The target was a bacterial STAS domain-containing protein.

Target sequence: MGPVESNTEMSIEVRNGNLHVRLQGAFGIDTAMILTSHISRRYREGSNVFIHTSGVTTVSPQSREMFQTMLGVYNLPVKHIYLMGEKGFKICHDGGRVIVRNTSGSRKKCGNSCKNCR

Starting minibinder: NEEEEEEELEEEEEEELTEEDIEEIYKLGERLGFSPEVVEFVLKILSPLQKRALLLFLRKVRENRKKGKNKKYKRAFKRIIKIIEREAKEEAQ

The two are predicted to dock like this:
């Protein structure tokens, strides 16, 4: 059973007032545009957004910059948007946070620089 | 008491935009100061999904223009075009 690569799928749910997005498949510039649009439609002021990246198979080189751009277009609160999982480092916007399981401290500074600039 | 909502987004893979959607893209791009030639160039290199994503962006810009933020959105659109061009070059190799 190979990974799911041909399409990007998103599921969105609200849990305890916070928005949870689960991604599957390739994360491209179109994914970044659509994801931020969906977040913008559903985001409630003061809540957090958790973007789960465990199902992400690839991250295109330009998608981080697109993600950053679209967050600004939609005026989304970057400090409330968290990327869950290691692929988050490839996606994460300036000022964002990446949380990885079983790794203390690795969630600290995503916006300092793009250490995993790929 | 906050309600838990679960909403699963179906894939929005419409393979083709309608002619009305395309006309809307041209109209909204013109409002941002982009000629039909620039818009046509962008549409030639975008996939169907990317075209839909562009339309969603332009509609959001329209919703927010009431506040005189035209220069912000023009800059954002230029950046989006640059990002798309770079990705197209990398894919062409």
């Amino acid at each position: 059973m190979g990974p799911v690569e041909s399409n990007t799928e998103m599921s969105i749910e609200v849990r305890n007032g916070n928005l949870h997005v689960r991604l599957q498949g390739a994360f491209g510039i179109d994914t970044a545009m659509i994801l931020t649009s969906h977040i913008s439609r559903r985001y409630r002021e003061g809540s957090n957004v958790f973007i789960h990246t465990s199902g992400v198979t690839t991250v295109s080189p330009q998608s981080r910059e697109m993600f950053q751009t679209m967050l600004g277009v939609y005026n989304l609160p970057v400090k409330h948007i968290y990327l869950m999982g290691e692929k988050g480092f490839k996606i994460c916007h300036d000022g964002g946070r990446v949380i990885v399981r079983n790794t203390s401290g690795s969630r600290k500074k995503c916006g300092n620089s793009c250490k995993n600039c790929r | 008491n906050e309600e838990e909502e679960e909403e699963e987004l179906e894939e929005e893979e419409e393979e083709e935009l309608t002619e009305e959607d395309i006309e809307e893209i041209y109209k909204l791009g013109e409002r941002l100061g982009f000629s039909p030639e620039v818009v046509e160039f962008v549409l030639k290199i975008l996939s169907p999904l990317q075209k839909r994503a562009l339309l969603l962006f332009l509609r959001k810009v329209r919703e927010n223009r009431k506040k005189g933020k035209n220069k912000k959105y023009k800059r954002a659109f230029k950046r989006i075009i640059k990002i798309i061009e770079r990705e197209a070059k990398e894919e062409a190799q």

All structures and binding effects described here were predicted by computation, and none was measured.

## Round 1: Positions 10 and 91

The binder mutations E10L+E91Q had a positive predicted effect and gave the new working design. In a binder loop, Glu10 had made no steady contact, whereas Leu10 packed against target Met10, Ile12 and His38 and formed a backbone hydrogen bond with Met10. Binder Glu8 also paired with the backbone of target Ile12, while Gln91 only grazed target Val4. Leucine plausibly suited this largely nonpolar patch, though neither mutation was tested alone.

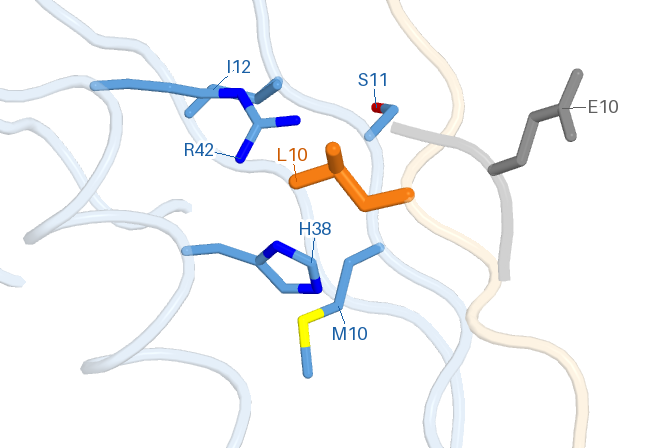
E10L near target Met10, Ile12 and His38, with the old binder overlaid on the new pose, the old side chain gray, the new one orange and target residues blue. In every panel, a dashed line is a polar contact in that particular model; the text counts only contacts that most of the models share.

## Round 2: Positions 73 and 90

For Y73L+E90K, the predicted effect was negative. Both sites lay in binder helix 4, where leucine gave up most of tyrosine's packing on target Val73, and lysine lost glutamate's contact with target Pro61 and hydrogen bond to Gln62. Binder Arg86 also lost its hydrogen bond to that glutamine.

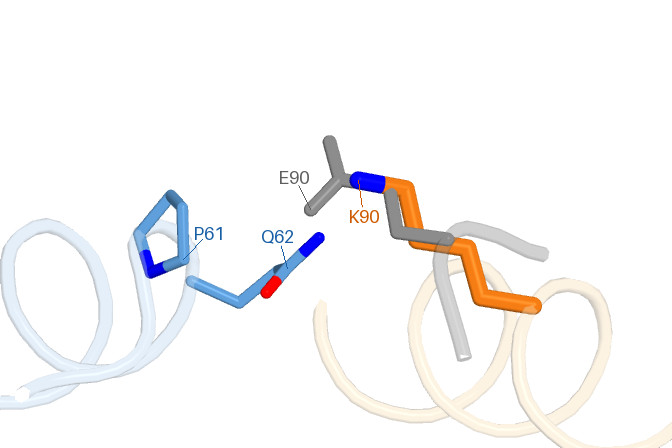
E90K beside target Pro61 and Gln62.

## Round 3: Positions 80 and 87

I80F+E87A produced a negative predicted effect. Binder Ile80 had rested on target Met66 and Met70; phenylalanine met Met33 and Met66 instead, and the pose shifted. Ala87 lost glutamate's hydrogen bond to target Ser60 and most of its packing. Either the bulky ring or the missing carboxylate could have been responsible.

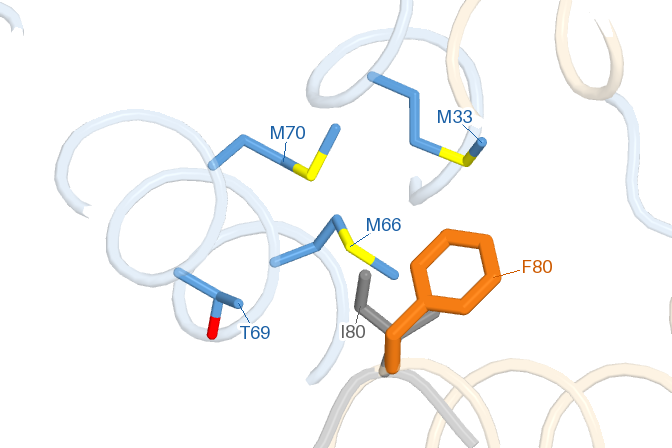
I80F among target Met33, Met66, Thr69 and Met70.

## Round 4: Positions 49 and 90

L49N+E90Q was neutral in the prediction and was not kept. In binder helix 3, polar Asn49 only brushed target Ile34, on which leucine had packed. Binder Gln90 stayed against target Pro61 without the hydrogen bond to Gln62, so neither lost contact seemed essential.

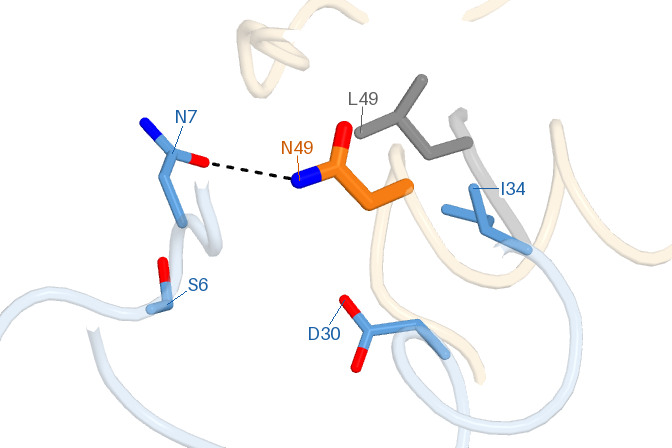
L49N near target Asp30 and Ile34.

## Round 5: Positions 44 and 50

With K44P+Q50A the predicted effect was positive, and both entered the working design. Binder position 44, in helix 2, made no steady contact before or after, and Ala50 packed on target Asp30 as glutamine had. The gains lay elsewhere: binder Ser47 hydrogen-bonded to target Asp30, and binder Leu54 and Phe57 reached target Met33 and Tyr74, respectively. The smaller alanine may have let helix 3 settle, although binder Leu10 and Lys72 lost hydrogen bonds to the target backbone.

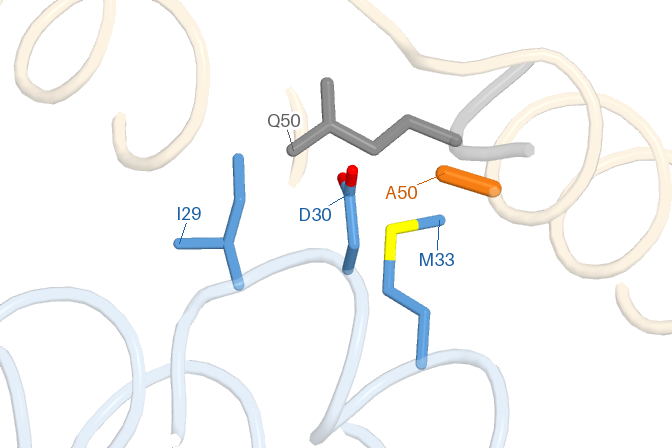
Q50A beside target Ile29, Asp30 and Met33.

## Round 6: Positions 60 and 87

The predicted effect of K60S+E87R was negative. Serine, in binder helix 3, was apparently too short to replace lysine's packing on target Tyr74. Arg87 touched target Ile29 and Gln62, but binder Arg86 lost its hold on Gln62, perhaps because the neighboring positive charges repelled each other.

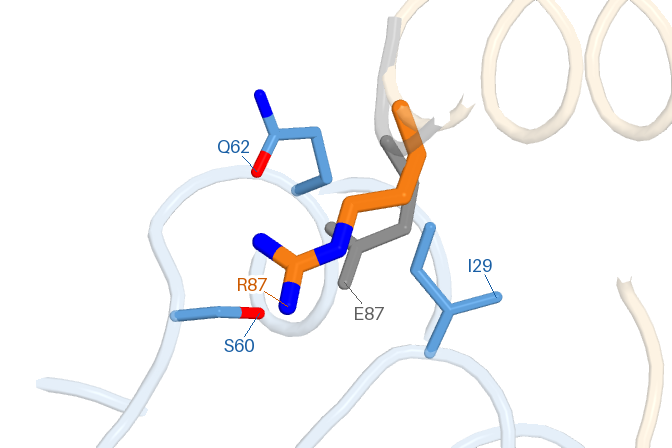
E87R near target Ile29, Ser60 and Gln62.

## Round 7: Positions 9 and 86

L9F+R86I left the prediction essentially unchanged and was set aside. Binder position 9 remained at the fringe of the interface. Ile86 still packed on target Gln62, without arginine's hydrogen bond to it or salt bridge to target Glu65. Such polar links can be worth little when water competes for them.

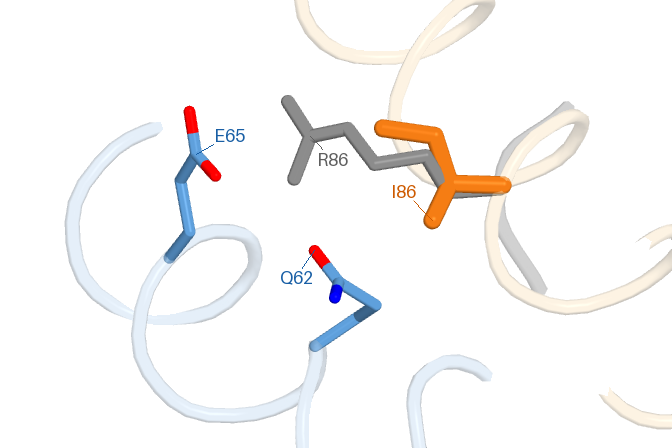
R86I beside target Gln62 and Glu65.

## Round 8: Positions 9 and 12

L9E+E12G had a neutral predicted effect, so the working design stood. These binder loop residues had only skimmed target Ser11 and Arg41, respectively, and their replacements made no steady contact. Binder Phe57 slipped off target Tyr74 at no evident cost.

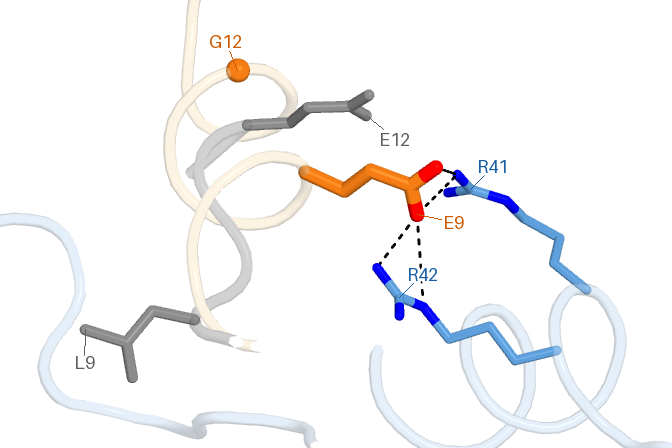
L9E+E12G near target Arg41 and Arg42, with the old binder overlaid on the new pose.

## Round 9: Position 60

K60F gave a positive predicted effect and was carried forward. Where binder Lys60 had packed on target Tyr74 alone, phenylalanine covered Val73 as well. This gain belonged to a single mutation, and probably arose because an aromatic ring matched the hydrophobic patch better than a flexible, charged chain.

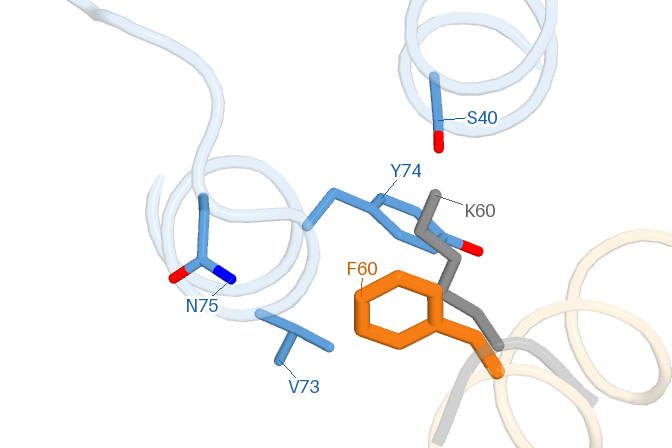
K60F against target Val73 and Tyr74.

## Round 10: Positions 12 and 86

For E12D+R86K the predicted effect was negligible, and neither was retained. Binder Asp12 was as peripheral as glutamate had been. Lys86 kept the packing on target Gln62 but lost the hydrogen bond and the salt bridge to target Glu65, while binder Glu87 bonded to the Gln62 backbone. Arginine again appeared replaceable.

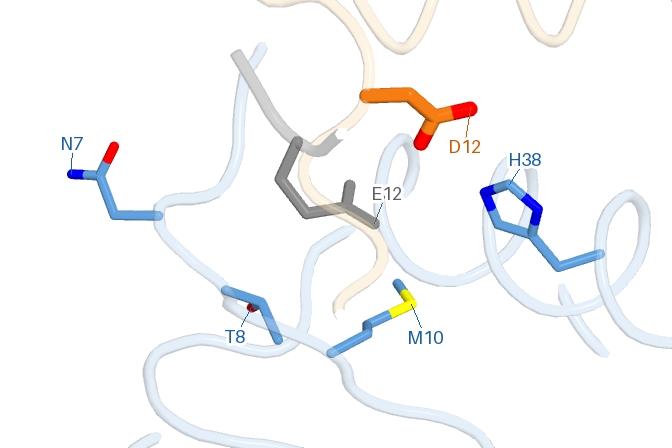
E12D near target Thr8, Met10 and His38.

## Round 11: Positions 12 and 47

E12R+S47D had a negative predicted effect. Binder Arg12 lost only glancing contacts. In the loop before helix 3, however, Ser47 had hydrogen-bonded to target Asp30 through both backbone and side chain. Aspartate replaced those bonds with a close approach of like charges, the likelier cause.

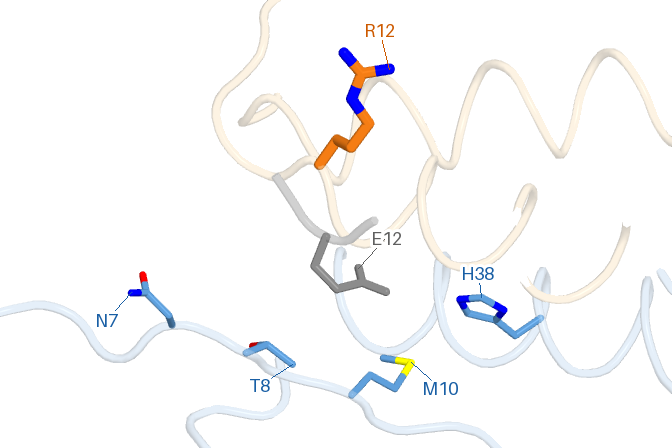
E12R near target Thr8, Met10 and His38.

## Round 12: Positions 13 and 46

The pair E13D+L46Y was negative in the prediction. Binder position 13 made no steady contact with either side chain. Loop residue Leu46 had packed on target Met33, but the larger, more polar tyrosine found no steady partner, and binder Leu54 left that methionine too.

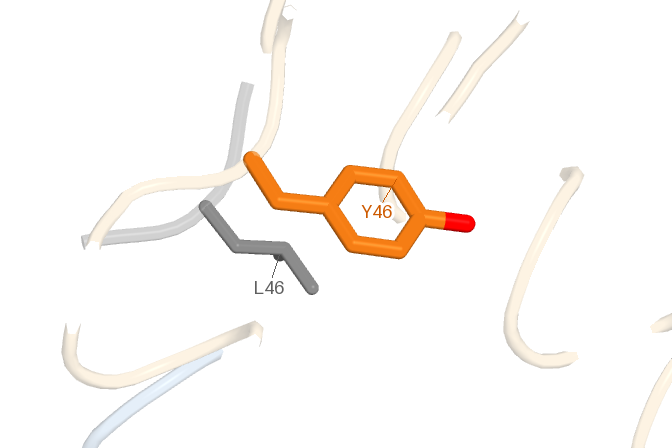
L46Y with the old binder overlaid on the new pose and no target residue close enough to draw.

## Round 13: Positions 14 and 53

With E14P+A53F, the predicted effect was negative. Pro14 lost the binder loop's faint contact with target Ser6 and Asn7. In helix 3, Ala53 had sat against target Met33 and Ile34; phenylalanine reached Ile34, Ser37 and His38, and binder Leu54 lost Met33. The ring may have been too large, though proline could also have constrained the loop.

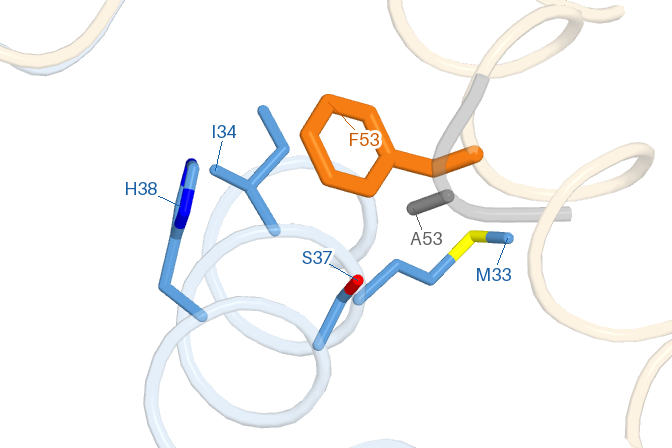
A53F among target Met33, Ile34, Ser37 and His38.

## Round 14: Position 13

On its own, E13D had a neutral predicted effect and was not adopted. Neither acid at this binder position touched the target steadily, which pointed to L46Y as the liability in round 12.

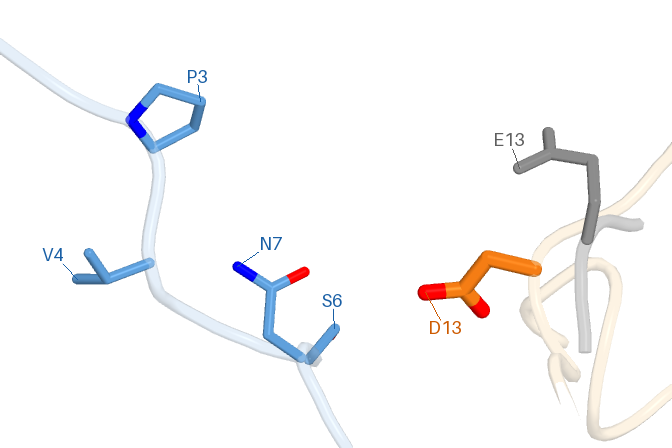
E13D with target Pro3, Val4, Ser6 and Asn7.

## Round 15: Positions 14 and 87

The predicted effect of E14R+E87D was positive, and both joined the working design. Binder Glu14 had scarcely met the target, but arginine formed a salt bridge with target Glu5 and hydrogen bonds to the backbone of Ser6 and Thr8. Asp87 kept glutamate's packing on target Ile29 and added Gln62.

The binder's N-terminal loop also rearranged: Glu6 bonded to target Ser11 and Glu7 to the backbone of target Ile12, while Glu8 lost a salt bridge to target Arg42. Charge complementarity at position 14 was an attractive explanation, but was not isolated.

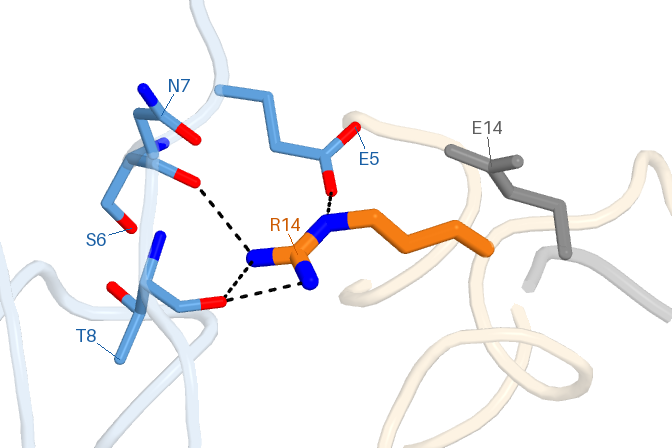
E14R beside target Glu5, Ser6, Asn7 and Thr8.

## Round 16: Positions 76 and 87

A76K+D87N had a strongly negative predicted effect. In binder helix 4, lysine packed on target Thr69 and Val73, which alanine had only grazed, and Asn87 kept aspartate's partners. Farther away, binder Glu6 and Glu7 lost their bonds to target Ser11 and Ile12. Placing a charge against a partly nonpolar surface may have been costly despite the added contact.

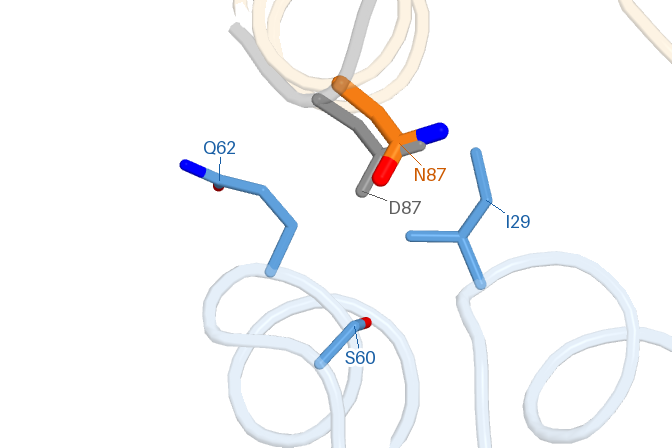
D87N near target Ile29, Ser60 and Gln62.

## Round 17: Positions 9 and 46

L9E+L46M made no appreciable predicted difference and was dropped. By now binder Leu9 packed on target Met10, Ile12 and His38 and paired with the Met10 backbone. Glutamate traded this for a salt bridge to target Arg42, perhaps an even exchange, and binder Glu6 left target Ser11. Met46, like leucine, only brushed target Pro3.

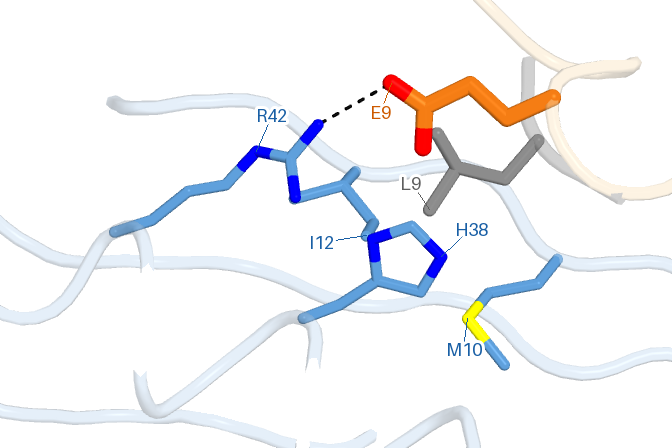
L9E near target Met10, Ile12, His38 and Arg42.

## Round 18: Positions 2 and 87

For E2L+D87N, the predicted effect was negative. Binder position 2 stayed clear of the target, and Asn87 still packed on target Ile29 and Gln62, yet the hydrogen bonds from binder Glu6 and Glu7 vanished again. The recurrence cast suspicion on removing the charge at position 87, although its local contacts did not explain the result.

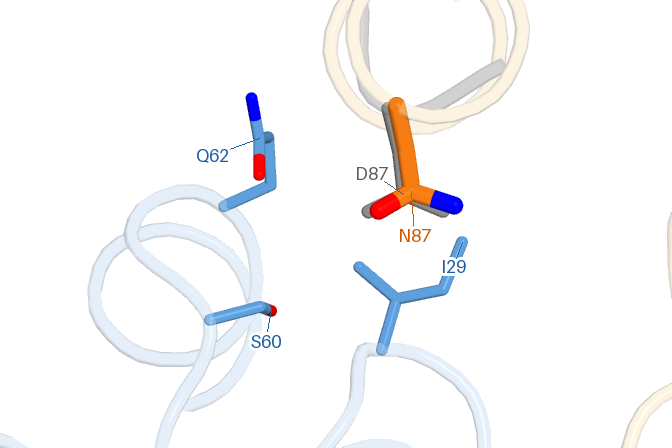
D87N beside target Ile29, Ser60 and Gln62.

## Round 19: Positions 60 and 83

F60Y+I83G gave a strongly negative predicted effect. Binder Tyr60 preserved the packing on target Val73 and Tyr74, whereas Gly83 lost isoleucine's contacts with target Glu65 and Met66, and binder Glu6 left target Ser11. Glycine was the likelier cause, since it removes a packing side chain and tends to destabilize helices.

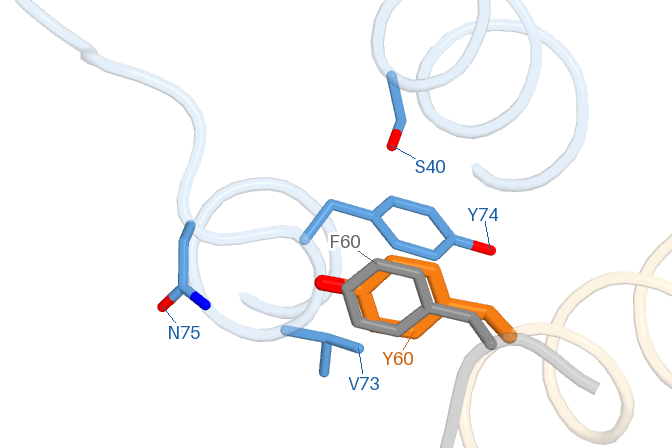
F60Y against target Val73 and Tyr74.

## What the predictions favor

The best design overall came from round 15. It carried E10L+E14R+K44P+Q50A+K60F+E87D+E91Q, had a confidently modelled interface, and was predicted to be far better than the start.

Final design: NEEEEEEELLEEEREELTEEDIEEIYKLGERLGFSPEVVEFVLPILSPLAKRALLLFLRFVRENRKKGKNKKYKRAFKRIIKIIERDAKEQAQ

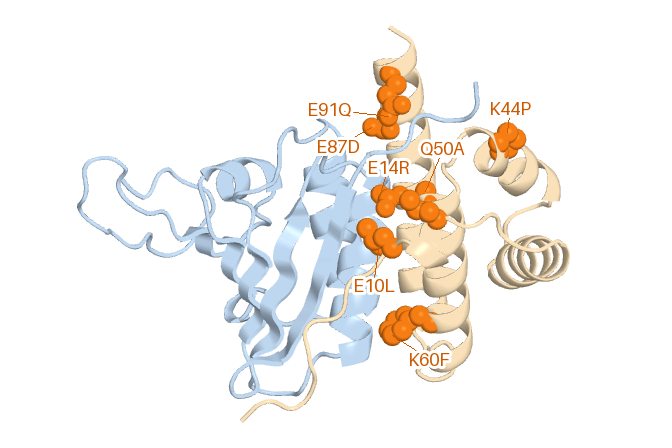
The final complex, with the target pale blue, the binder pale orange and side chains differing from the start as orange spheres.

The predictions favored hydrophobic coverage of the target's helices. Binder Phe57 and Phe60 covered target Met70, Val73 and Tyr74, with Phe60 the only individually demonstrated gain. Binder Ile80, Ile83 and Ile84 supplied aliphatic packing around target Ile29, Met66 and Met70. Small alanines at binder positions 50 and 53 fitted against target Asp30, Met33 and Ile34.

Around this core, the favored binder had a hydrogen-bond donor, Ser47, facing target Asp30, and an acid at position 87 near target Gln62. Its N-terminal loop paired with the target strand at Met10 and Ile12, with Leu10 providing nonpolar packing and Arg14 a positive charge for target Glu5. Binder positions 9 and 86 tolerated varied chemistry.

The mutations to avoid, mostly inferred from pairs, were an acid at binder position 47, bulky rings at 46, 53 or 80, serine at 60, lysine at 76, glycine at 83, and loss of the negative charge at 87.